The binder covered a mostly helical surface of a tetratricopeptide repeat protein from Actinomycetes, where small nonpolar and aromatic side chains lay among acidic and basic ones. The binder was a nanobody of 126 residues. Every structure and outcome described here was computed rather than measured.

Target sequence: MRKRALDLLKGTADRRVKAATWDAYGYAHHQLGQHQQATDCYRQTLELYRHLGERFGEAETLTRLGDSHHAADETAAARDTWQRALAILDDLGHPDAVQVRTTLNTLT

Starting nanobody: QVQLQESGGGLVQAGGSLRLSCAASGGTSSIRTMAWFRQAPGKAREFAAGIEWNGDSTDYEDSVKGRFTISRDNAKNTMYLQMNSLKPEDTAVYYCAASPRSGYRSYELIPLYHYWGKGTQVTVSS

Backbone model:
Amino acid sequence: MRKRALDLLKGTADRRVKAATWDAYGYAHHQLGQHQQATDCYRQTLELYRHLGERFGEAETLTRLGDSHHAADETAAARDTWQRALAILDDLGHPDAVQVRTTLNTLT
Amino acid sequence: QVQLQESGGGLVQAGGSLRLSCAASGGTSSIRTMAWFRQAPGKAREFAAGIEWNGDSTDYEDSVKGRFTISRDNAKNTMYLQMNSLKPEDTAVYYCAASPRSGYRSYELIPLYHYWGKGTQVTVSS
């Protein structure tokens, strides 16, 4: 039991490092205007947070993915992605929901 | 792009105190998390303390808990590290780091931090 629990904790820590690494790559691509590469990186980040059960990390990643879609003039994808982030943030009662809702409300 | 400048390092005797500052400039509205890391000679860079920029969350490495206090002044875009009861093992270069992402359960992860200062030397003599 104790040895198995330690193995699980190590595996979780490795996935958190991988998620942060993919997020950093996604952010760098986004800042360079390389939006397809940014979205590819954020999808890796998203998958890792979903496996970890980290709902806030998932929502934060969806927010960034929406930002990349928006910067690429992919308004429908941005709206859909931000709506998914908002659903999670609302379920958590997290104050980040306020900003995401504001962003969605400013779309035309 | 975000730029970080540390200050407040120096030489101090064991048991003494120092206060480090990190001033942020350029695109600072994107900052969600800031942290202090430190690197002793011949060792890997390691987490010391982290703070959420727009919330109440902080985190500390176990070896500095109760001795170091991280704080922020958002009006000045400045983060601080109050270091009390300093020990020779606290001798290191201290780096300011910033992230556009929340530090929740991730404060200690180097890849979280997208922006880094050049560091300030802290030397604690016996």
């Amino acid at each position: 039991m104790r040895k198995r629990a330690l193995d699980l904790l190590k595996g979780t820590a490795d996935r958190r490092v991988k998620a942060a690494t993919w997020d950093a790559y996604g952010y760098a691509h986004h800042q360079l205007g390389q939006h397809q590469q940014a979205t590819d990186c954020y999808r890796q980040t998203l998958e890792l947070y979903r496996h970890l059960g980290e709902r806030f990390g998932e929502a934060e990643t969806l927010t960034r993915l929406g930002d990349s879609h928006h910067a690429a003039d992919e308004t429908a994808a941005a709206r859909d992605t931000w709506q998914r982030a908002l659903a999670i943030l609302d379920d958590l009662g997290h104050p980040d929901a306020v900003q995401v809702r504001t962003t969605l409300n400013t779309l035309t | 792009q975000v730029q970080l400048q540390e200050s407040g390092g120096g030489l101090v005797q064991a048991g003494g105190s120092l206060r480090l500052s990190c001033a942020a400039s350029g695109g600072t509205s994107s900052i969600r998390t800031m942290a202090w890391f430190r690197q002793a000679p011949g060792k890997a860079r390691e987490f010391a303390a982290g703070i959420e920029w727009n919330g109440d969350s902080t985190d500390y490495e176990d070896s500095v808990k109760g001795r170091f206090t991280i704080s922020r002044d958002n009006a000045k875009n400045t983060m601080y590290l109050q270091m009390n009861s300093l020990k020779p093992e606290d001798t290191a270069v201290y780096y300011c780091a910033a992230s556009p992402r929340s530090g929740y359960r991730s404060y200690e992860l180097i890849p979280l931090y997208h922006y880094w200062g050049k560091g300030t030397q802290v030397t604690v003599s016996s």

Numbering ran sequentially along each chain, without an antibody scheme. The nanobody's CDR3 loop supplied most of the starting interface, reaching from the target's Arg16 and Val17 across Asp23 and Tyr27 to Phe56 and Glu60, while Arg32 contributed from CDR1. Every replacement was made in the nanobody, and each trial was compared with the current lead, initially the starting design.

Trial 1 combined Ser102→Glu with Arg105→Tyr, and predicted affinity fell sharply. No reliable binding pose emerged. The backbone of Ser102 had hydrogen-bonded to the target's Glu60, so a glutamate there may have been repelled, while tyrosine could not reproduce the salt bridge from Arg105 to the target's Glu54.

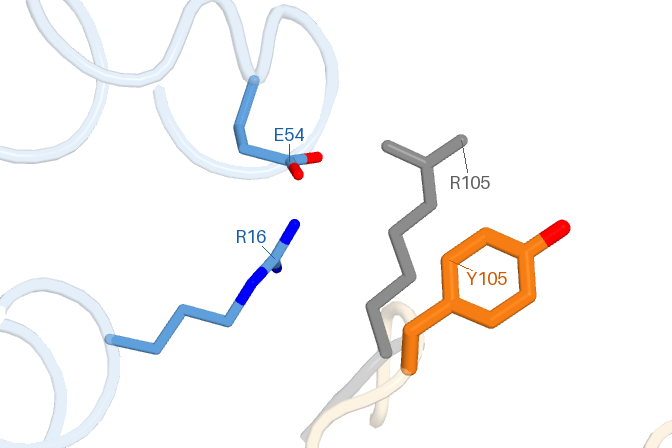
Arg105→Tyr laid onto the earlier pose near Arg16 and Glu54, with the old side chain gray, the new one orange and target residues blue. In every panel, a dashed line is a polar contact in that particular model; the description keeps to bonds found in a majority of the models.

In trial 2, Arg101→Phe and Leu112→Tyr made the modelled interaction weaker and left the pose uncertain. Arg101 had formed salt bridges with the target's Asp23 and Glu60 and hydrogen bonds to Thr61 and the Gly57 backbone, none of which a phenyl ring can supply. Leu112 had only grazed the target's Ala20, making position 101 the likelier cause.

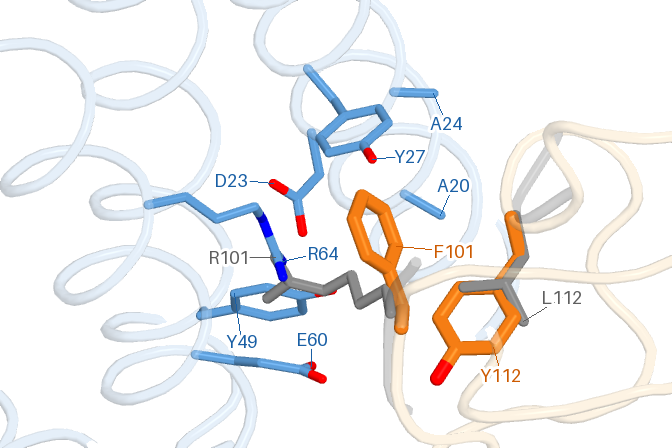
Arg101→Phe and Leu112→Tyr with the target's Ala20, Asp23, Tyr27 and Glu60.

Pro100→Leu and Arg101→Leu brought a large predicted loss in trial 3, with no dependable pose. Pro100 had rested against the target's Tyr27 and Arg64. Leucine kept that position nonpolar, but at 101 it offered the target's acids no countercharge.

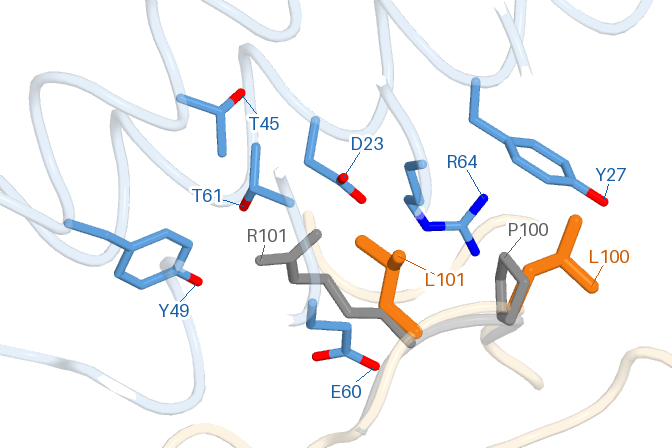
Pro100→Leu and Arg101→Leu laid onto the earlier pose near the target's Asp23, Tyr27, Glu60 and Arg64.

Trial 4 introduced Arg32→Asn, Pro100→Asn, Ser106→Gly and His114→Tyr, and the modelled interaction became much weaker. The binder could not be placed with confidence. Arg32 had paired with the target's Glu60 and Asp96, and both Pro100 and His114 had lain against its Tyr27. Lost charge or disturbed packing could each have been responsible.

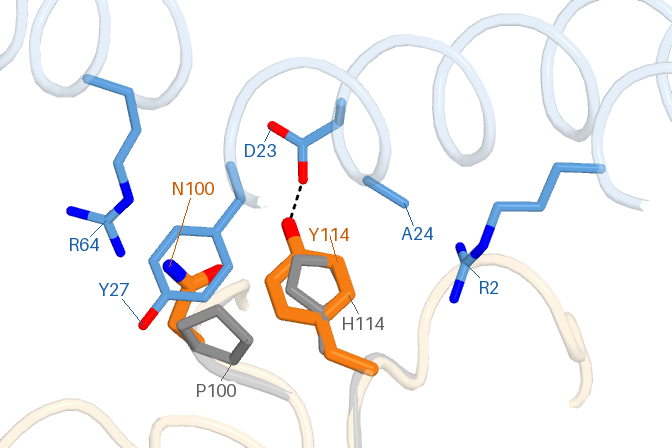
His114→Tyr and Pro100→Asn with the target's Asp23, Ala24, Tyr27 and Arg64.

With Arg101→Tyr and Leu109→Gln in trial 5, predicted affinity dropped steeply and the pose was unresolved. Tyrosine can donate a hydrogen bond but lacks arginine's charge. Glutamine, meanwhile, put a polar group where Leu109 had covered the target's Arg16 and Val17.

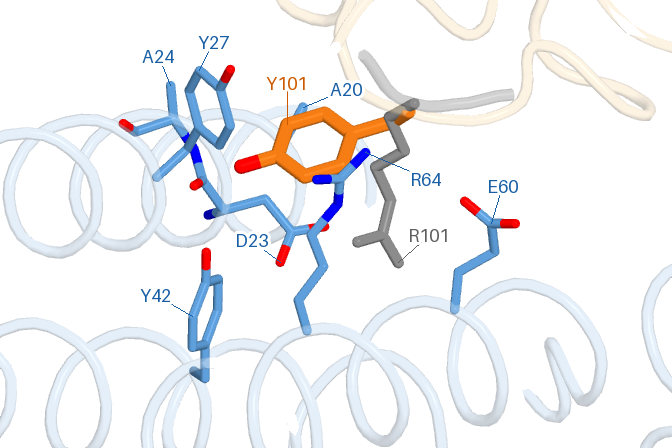
Arg101→Tyr with the target's Asp23, Tyr27, Glu60 and Arg64.

Trial 6 made the replacements Pro100→Trp, Arg101→Ser, Tyr104→Asn and Arg105→Tyr, for a large predicted loss. No trustworthy pose remained. The set removed both CDR3 arginines and the ring that had leaned on the target's Phe56, and added bulk near its Tyr27, so no single cause could be assigned.

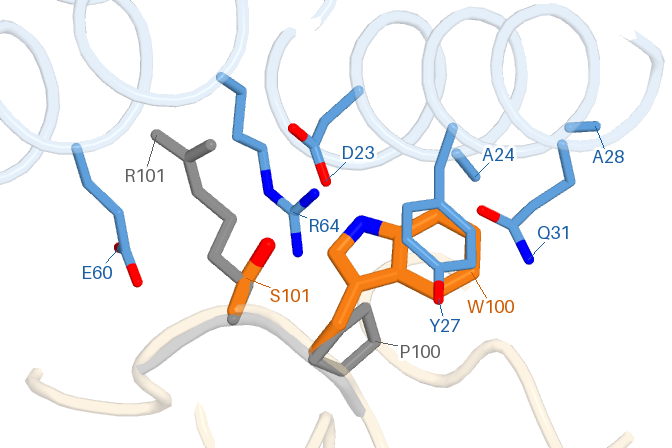
Pro100→Trp and Arg101→Ser laid onto the earlier pose near the target's Asp23, Tyr27, Gln31 and Glu60.

Ser102→Asp, Tyr104→Phe, Ser106→Thr and Leu109→Phe greatly weakened the modelled interaction in trial 7, leaving no credible pose. As in trial 1, an acid at 102 may have been unwelcome near the target's Glu60. Phenylalanine might also have fitted poorly where Leu109 had met the target's Val17.

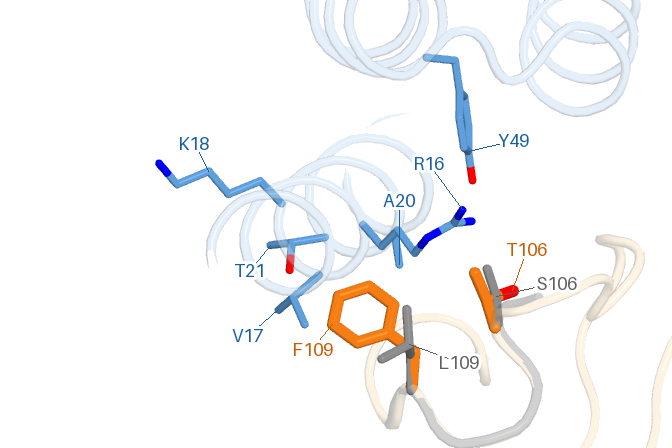
Leu109→Phe and Ser106→Thr laid onto the earlier pose near the target's Arg16, Val17 and Ala20.

Trial 8 paired Arg101→Lys with Ser106→Gly, and predicted affinity fell. Lysine kept the salt bridges to the target's Asp23 and Glu60 but lost the hydrogen bonds to Gly57 and Thr61, and the binder's Arg105 stopped packing against the target's Arg16. Position 106 had no stable contact before or after. Arginine's broad guanidinium group apparently offered more than charge, although glycine could also have loosened the loop.

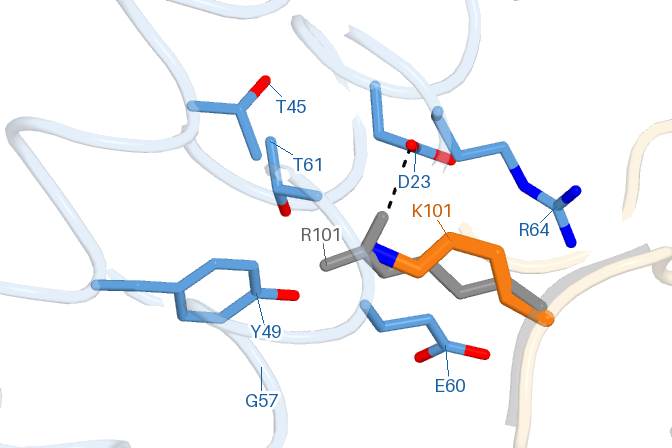
Arg101→Lys with the target's Asp23, Gly57, Glu60 and Thr61.

In trial 9, Ser30→Trp, Arg101→Leu, Ser102→Gly and Tyr115→Leu produced a heavy predicted loss and an uncertain pose. Besides removing the charge at 101, they deleted the side chain that had touched the target's Phe56 from 102 and the Tyr115 hydroxyl bonded to its Tyr27. Ser30 had only brushed that tyrosine.

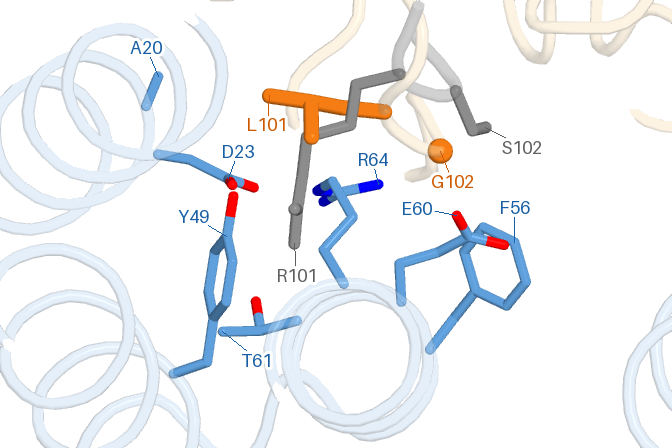
Arg101→Leu and Ser102→Gly with the target's Asp23, Phe56 and Glu60.

Arg32→Gln, Pro100→Asn, Leu109→Phe and His114→Tyr made up trial 10, where the modelled interaction was far weaker. No convincing pose was found. Much as in trial 4, a neutral amide replaced the partner of the target's Glu60 and Asp96 while residues around its Tyr27 changed, and the effects could not be separated.

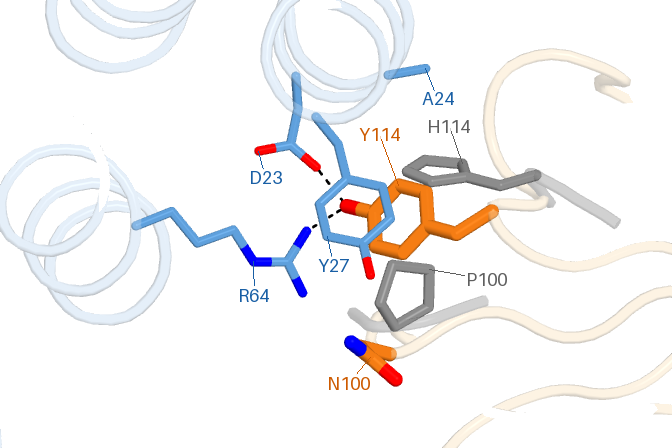
His114→Tyr and Pro100→Asn with the target's Asp23, Ala24, Tyr27 and Arg64.

Trial 11 tested Arg32→Pro with Tyr115→Phe and gave a predicted loss. Proline made no lasting contact where arginine had bridged the target's Glu60 and Asp96. Phe115 still lay against the target's Tyr27 but could not hydrogen-bond to it, and the binder's Tyr104 lost its packing on the target's Phe56. The missing polar contacts plausibly outweighed the ring contact.

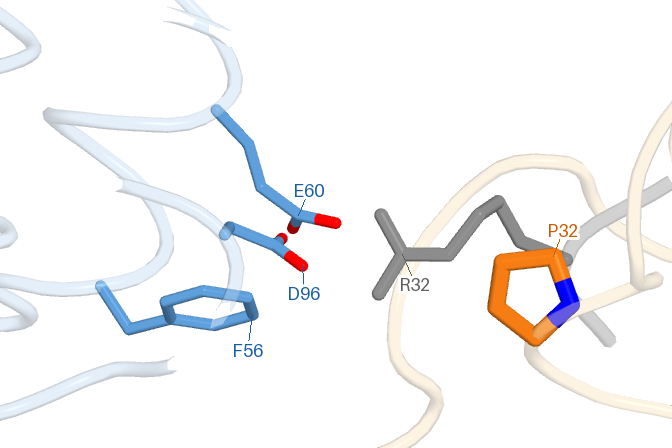
Arg32→Pro with the target's Phe56, Glu60 and Asp96.

Under Leu109→Tyr and His114→Tyr in trial 12, predicted affinity fell a long way and the binder had no well-defined pose. Leu109 had fitted against the target's Arg16 and Val17, and His114 against its Ala24 and Tyr27. The charged contacts were not edited, which suggested that at least one of these sites had little room for a larger ring.

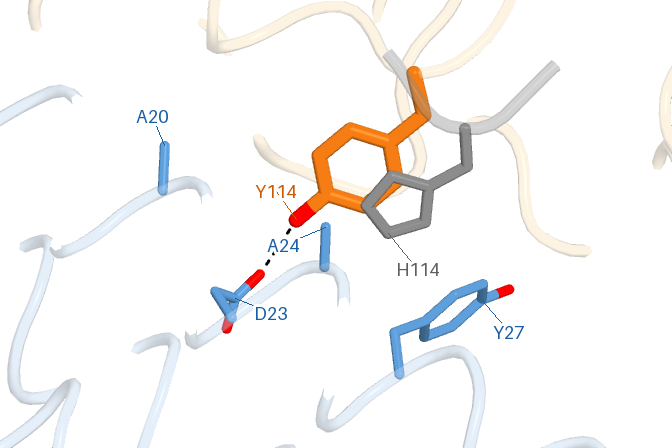
His114→Tyr with the target's Ala20, Asp23, Ala24 and Tyr27.

Trial 13 joined Arg101→Tyr to Leu109→Thr, with a large predicted loss and no reliable pose. Threonine offered less nonpolar surface than leucine to the target's Val17, but the resemblance to trial 5 also pointed toward the missing charge at 101.

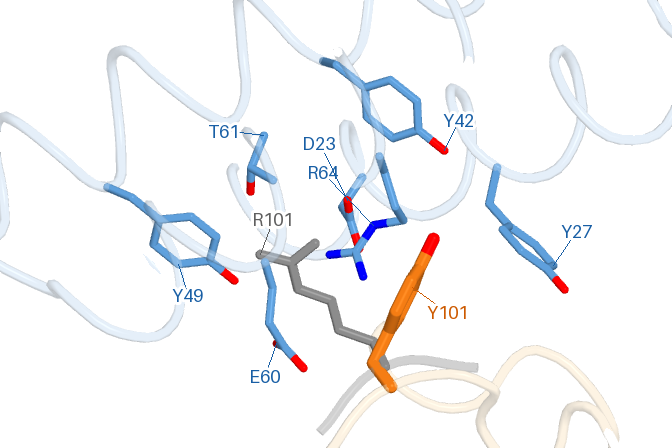
Arg101→Tyr with the target's Asp23, Tyr49, Glu60 and Thr61.

In trial 14, Pro100→Val and Arg105→Asp made the modelled interaction stronger, and the variant became the current lead. Arg105 had paired with the target's Glu54 while sitting close to the like-charged Arg16. Aspartate reversed this, pairing with Arg16 and lying near Glu54. Val100 kept the contact with the target's Tyr27 but gave up proline's packing and backbone hydrogen bond with Arg64. Elsewhere, the binder's His114 gained a hydrogen bond to the target's Asp23, and Tyr104 left Phe56. Complementing Arg16 may have helped, though neither replacement was tested alone.

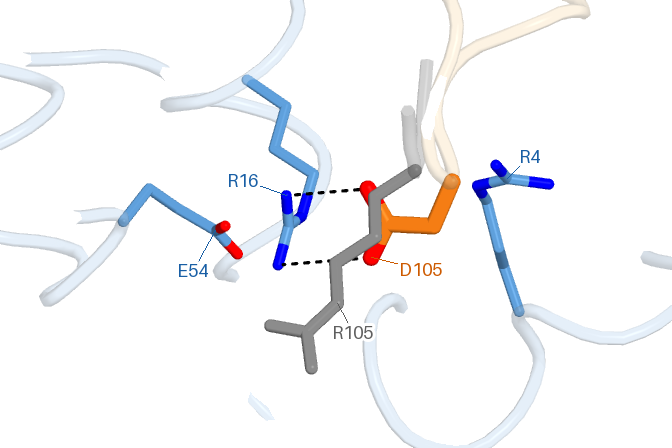
Arg105→Asp with the target's Arg4, Arg16 and Glu54.

Trial 15 added Ser102→Lys, Ser106→Asp, Tyr107→Val and Glu108→Gln, and predicted affinity rose sharply. All were carried forward in the current lead. Lys102 kept the Phe56 packing and backbone hydrogen bond to the target's Glu60, and its longer chain also reached His94. Asp106 formed a salt bridge with the target's Arg16, which serine had hardly touched. Position 107 stayed out of steady contact, and Gln108 gave up glutamate's salt bridge to the target's Arg4.

The binder's Tyr104 returned to the target's Phe56 and hydrogen-bonded to His94, while Arg101 exchanged its hydrogen bonds to Gly57 and Thr61 for one to Tyr49. The new contacts from 102 and 106 offered the most direct explanation, but their shares remained unknown.

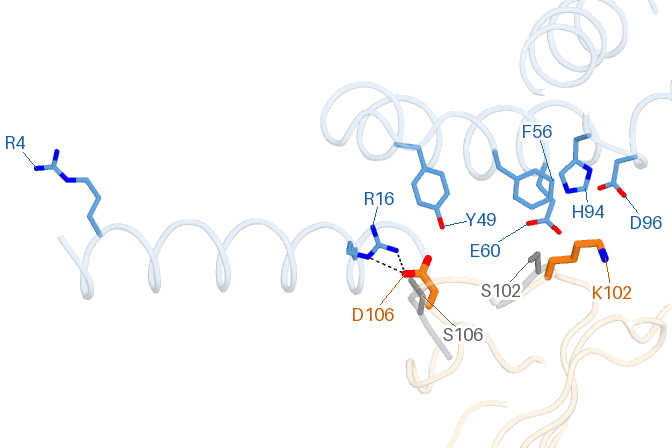
Ser102→Lys and Ser106→Asp with the target's Arg16, Phe56, Glu60 and His94.

Arg32→Ser and Leu109→Ile came next, in trial 16, and caused a large predicted loss relative to the current lead. The pose became uncertain. Serine lacked the reach and charge to bridge the target's Glu60 and Asp96, and isoleucine's branching near the backbone may have altered the fit against its Val17.

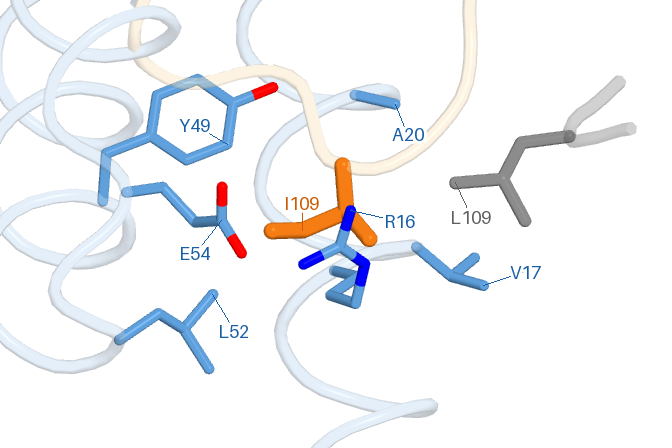
Leu109→Ile laid onto the earlier pose near the target's Arg16, Val17 and Ala20.

With Pro111→Thr and Leu112→Arg in trial 17, the modelled interaction grew much weaker and no dependable pose was obtained. Pro111 had sat against the target's Ala20 and Thr21, and its rigid ring may have shaped the loop. Arginine placed a long, charged side chain where leucine had only skimmed Ala20.

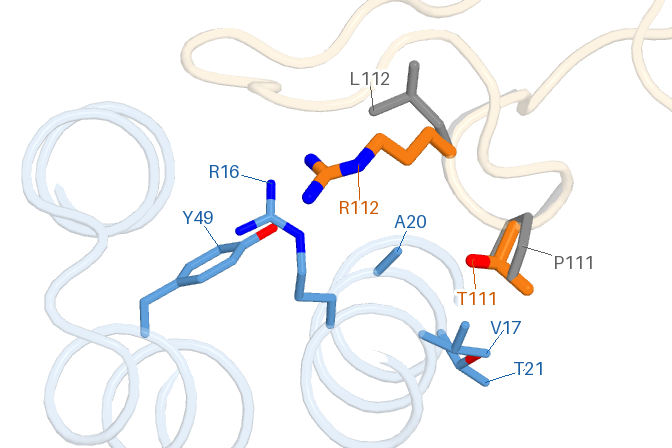
Pro111→Thr and Leu112→Arg laid onto the earlier pose near the target's Val17, Ala20 and Thr21.

The best design was the one from trial 15, carrying Pro100→Val, Ser102→Lys, Arg105→Asp, Ser106→Asp, Tyr107→Val and Glu108→Gln. Its predicted affinity was far above that of the start, and its interface was modelled with confidence.

Final nanobody: QVQLQESGGGLVQAGGSLRLSCAASGGTSSIRTMAWFRQAPGKAREFAAGIEWNGDSTDYEDSVKGRFTISRDNAKNTMYLQMNSLKPEDTAVYYCAASVRKGYDDVQLIPLYHYWGKGTQVTVSS

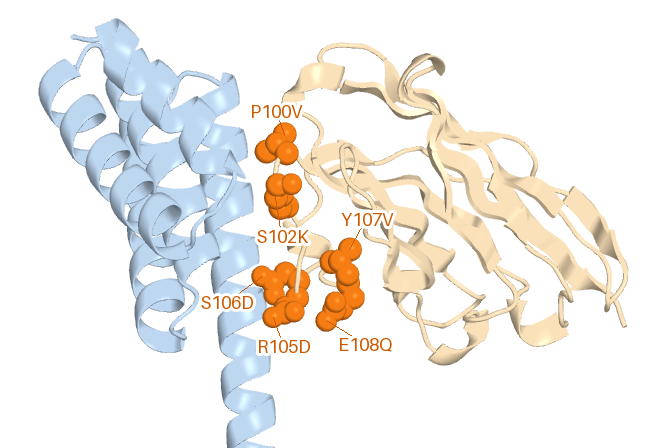
The whole final complex, with the target pale blue, the binder pale orange and side chains that differ from the start as orange spheres.

The predictions favored arginine at binder positions 32 and 101, facing the target's acidic Asp23, Glu60 and Asp96. They favored Lys102 and Tyr104 against the target's Phe56 and His94, and acidic residues near its Arg16, where Asp106 held the final salt bridge and Asp105 no longer did. Moderately sized nonpolar residues suited the helical face, with Leu109 on the target's Val17 and Pro111 on Ala20 and Thr21, while the binder's Val100, His114 and Tyr115 surrounded the target's Tyr27.

Because replacements always came in groups, the cautions were inferences. The predictions argued against removing either arginine, even for lysine at 101, against an acid at 102, against larger rings at 109 or 114, and against disturbing Leu109 or Pro111.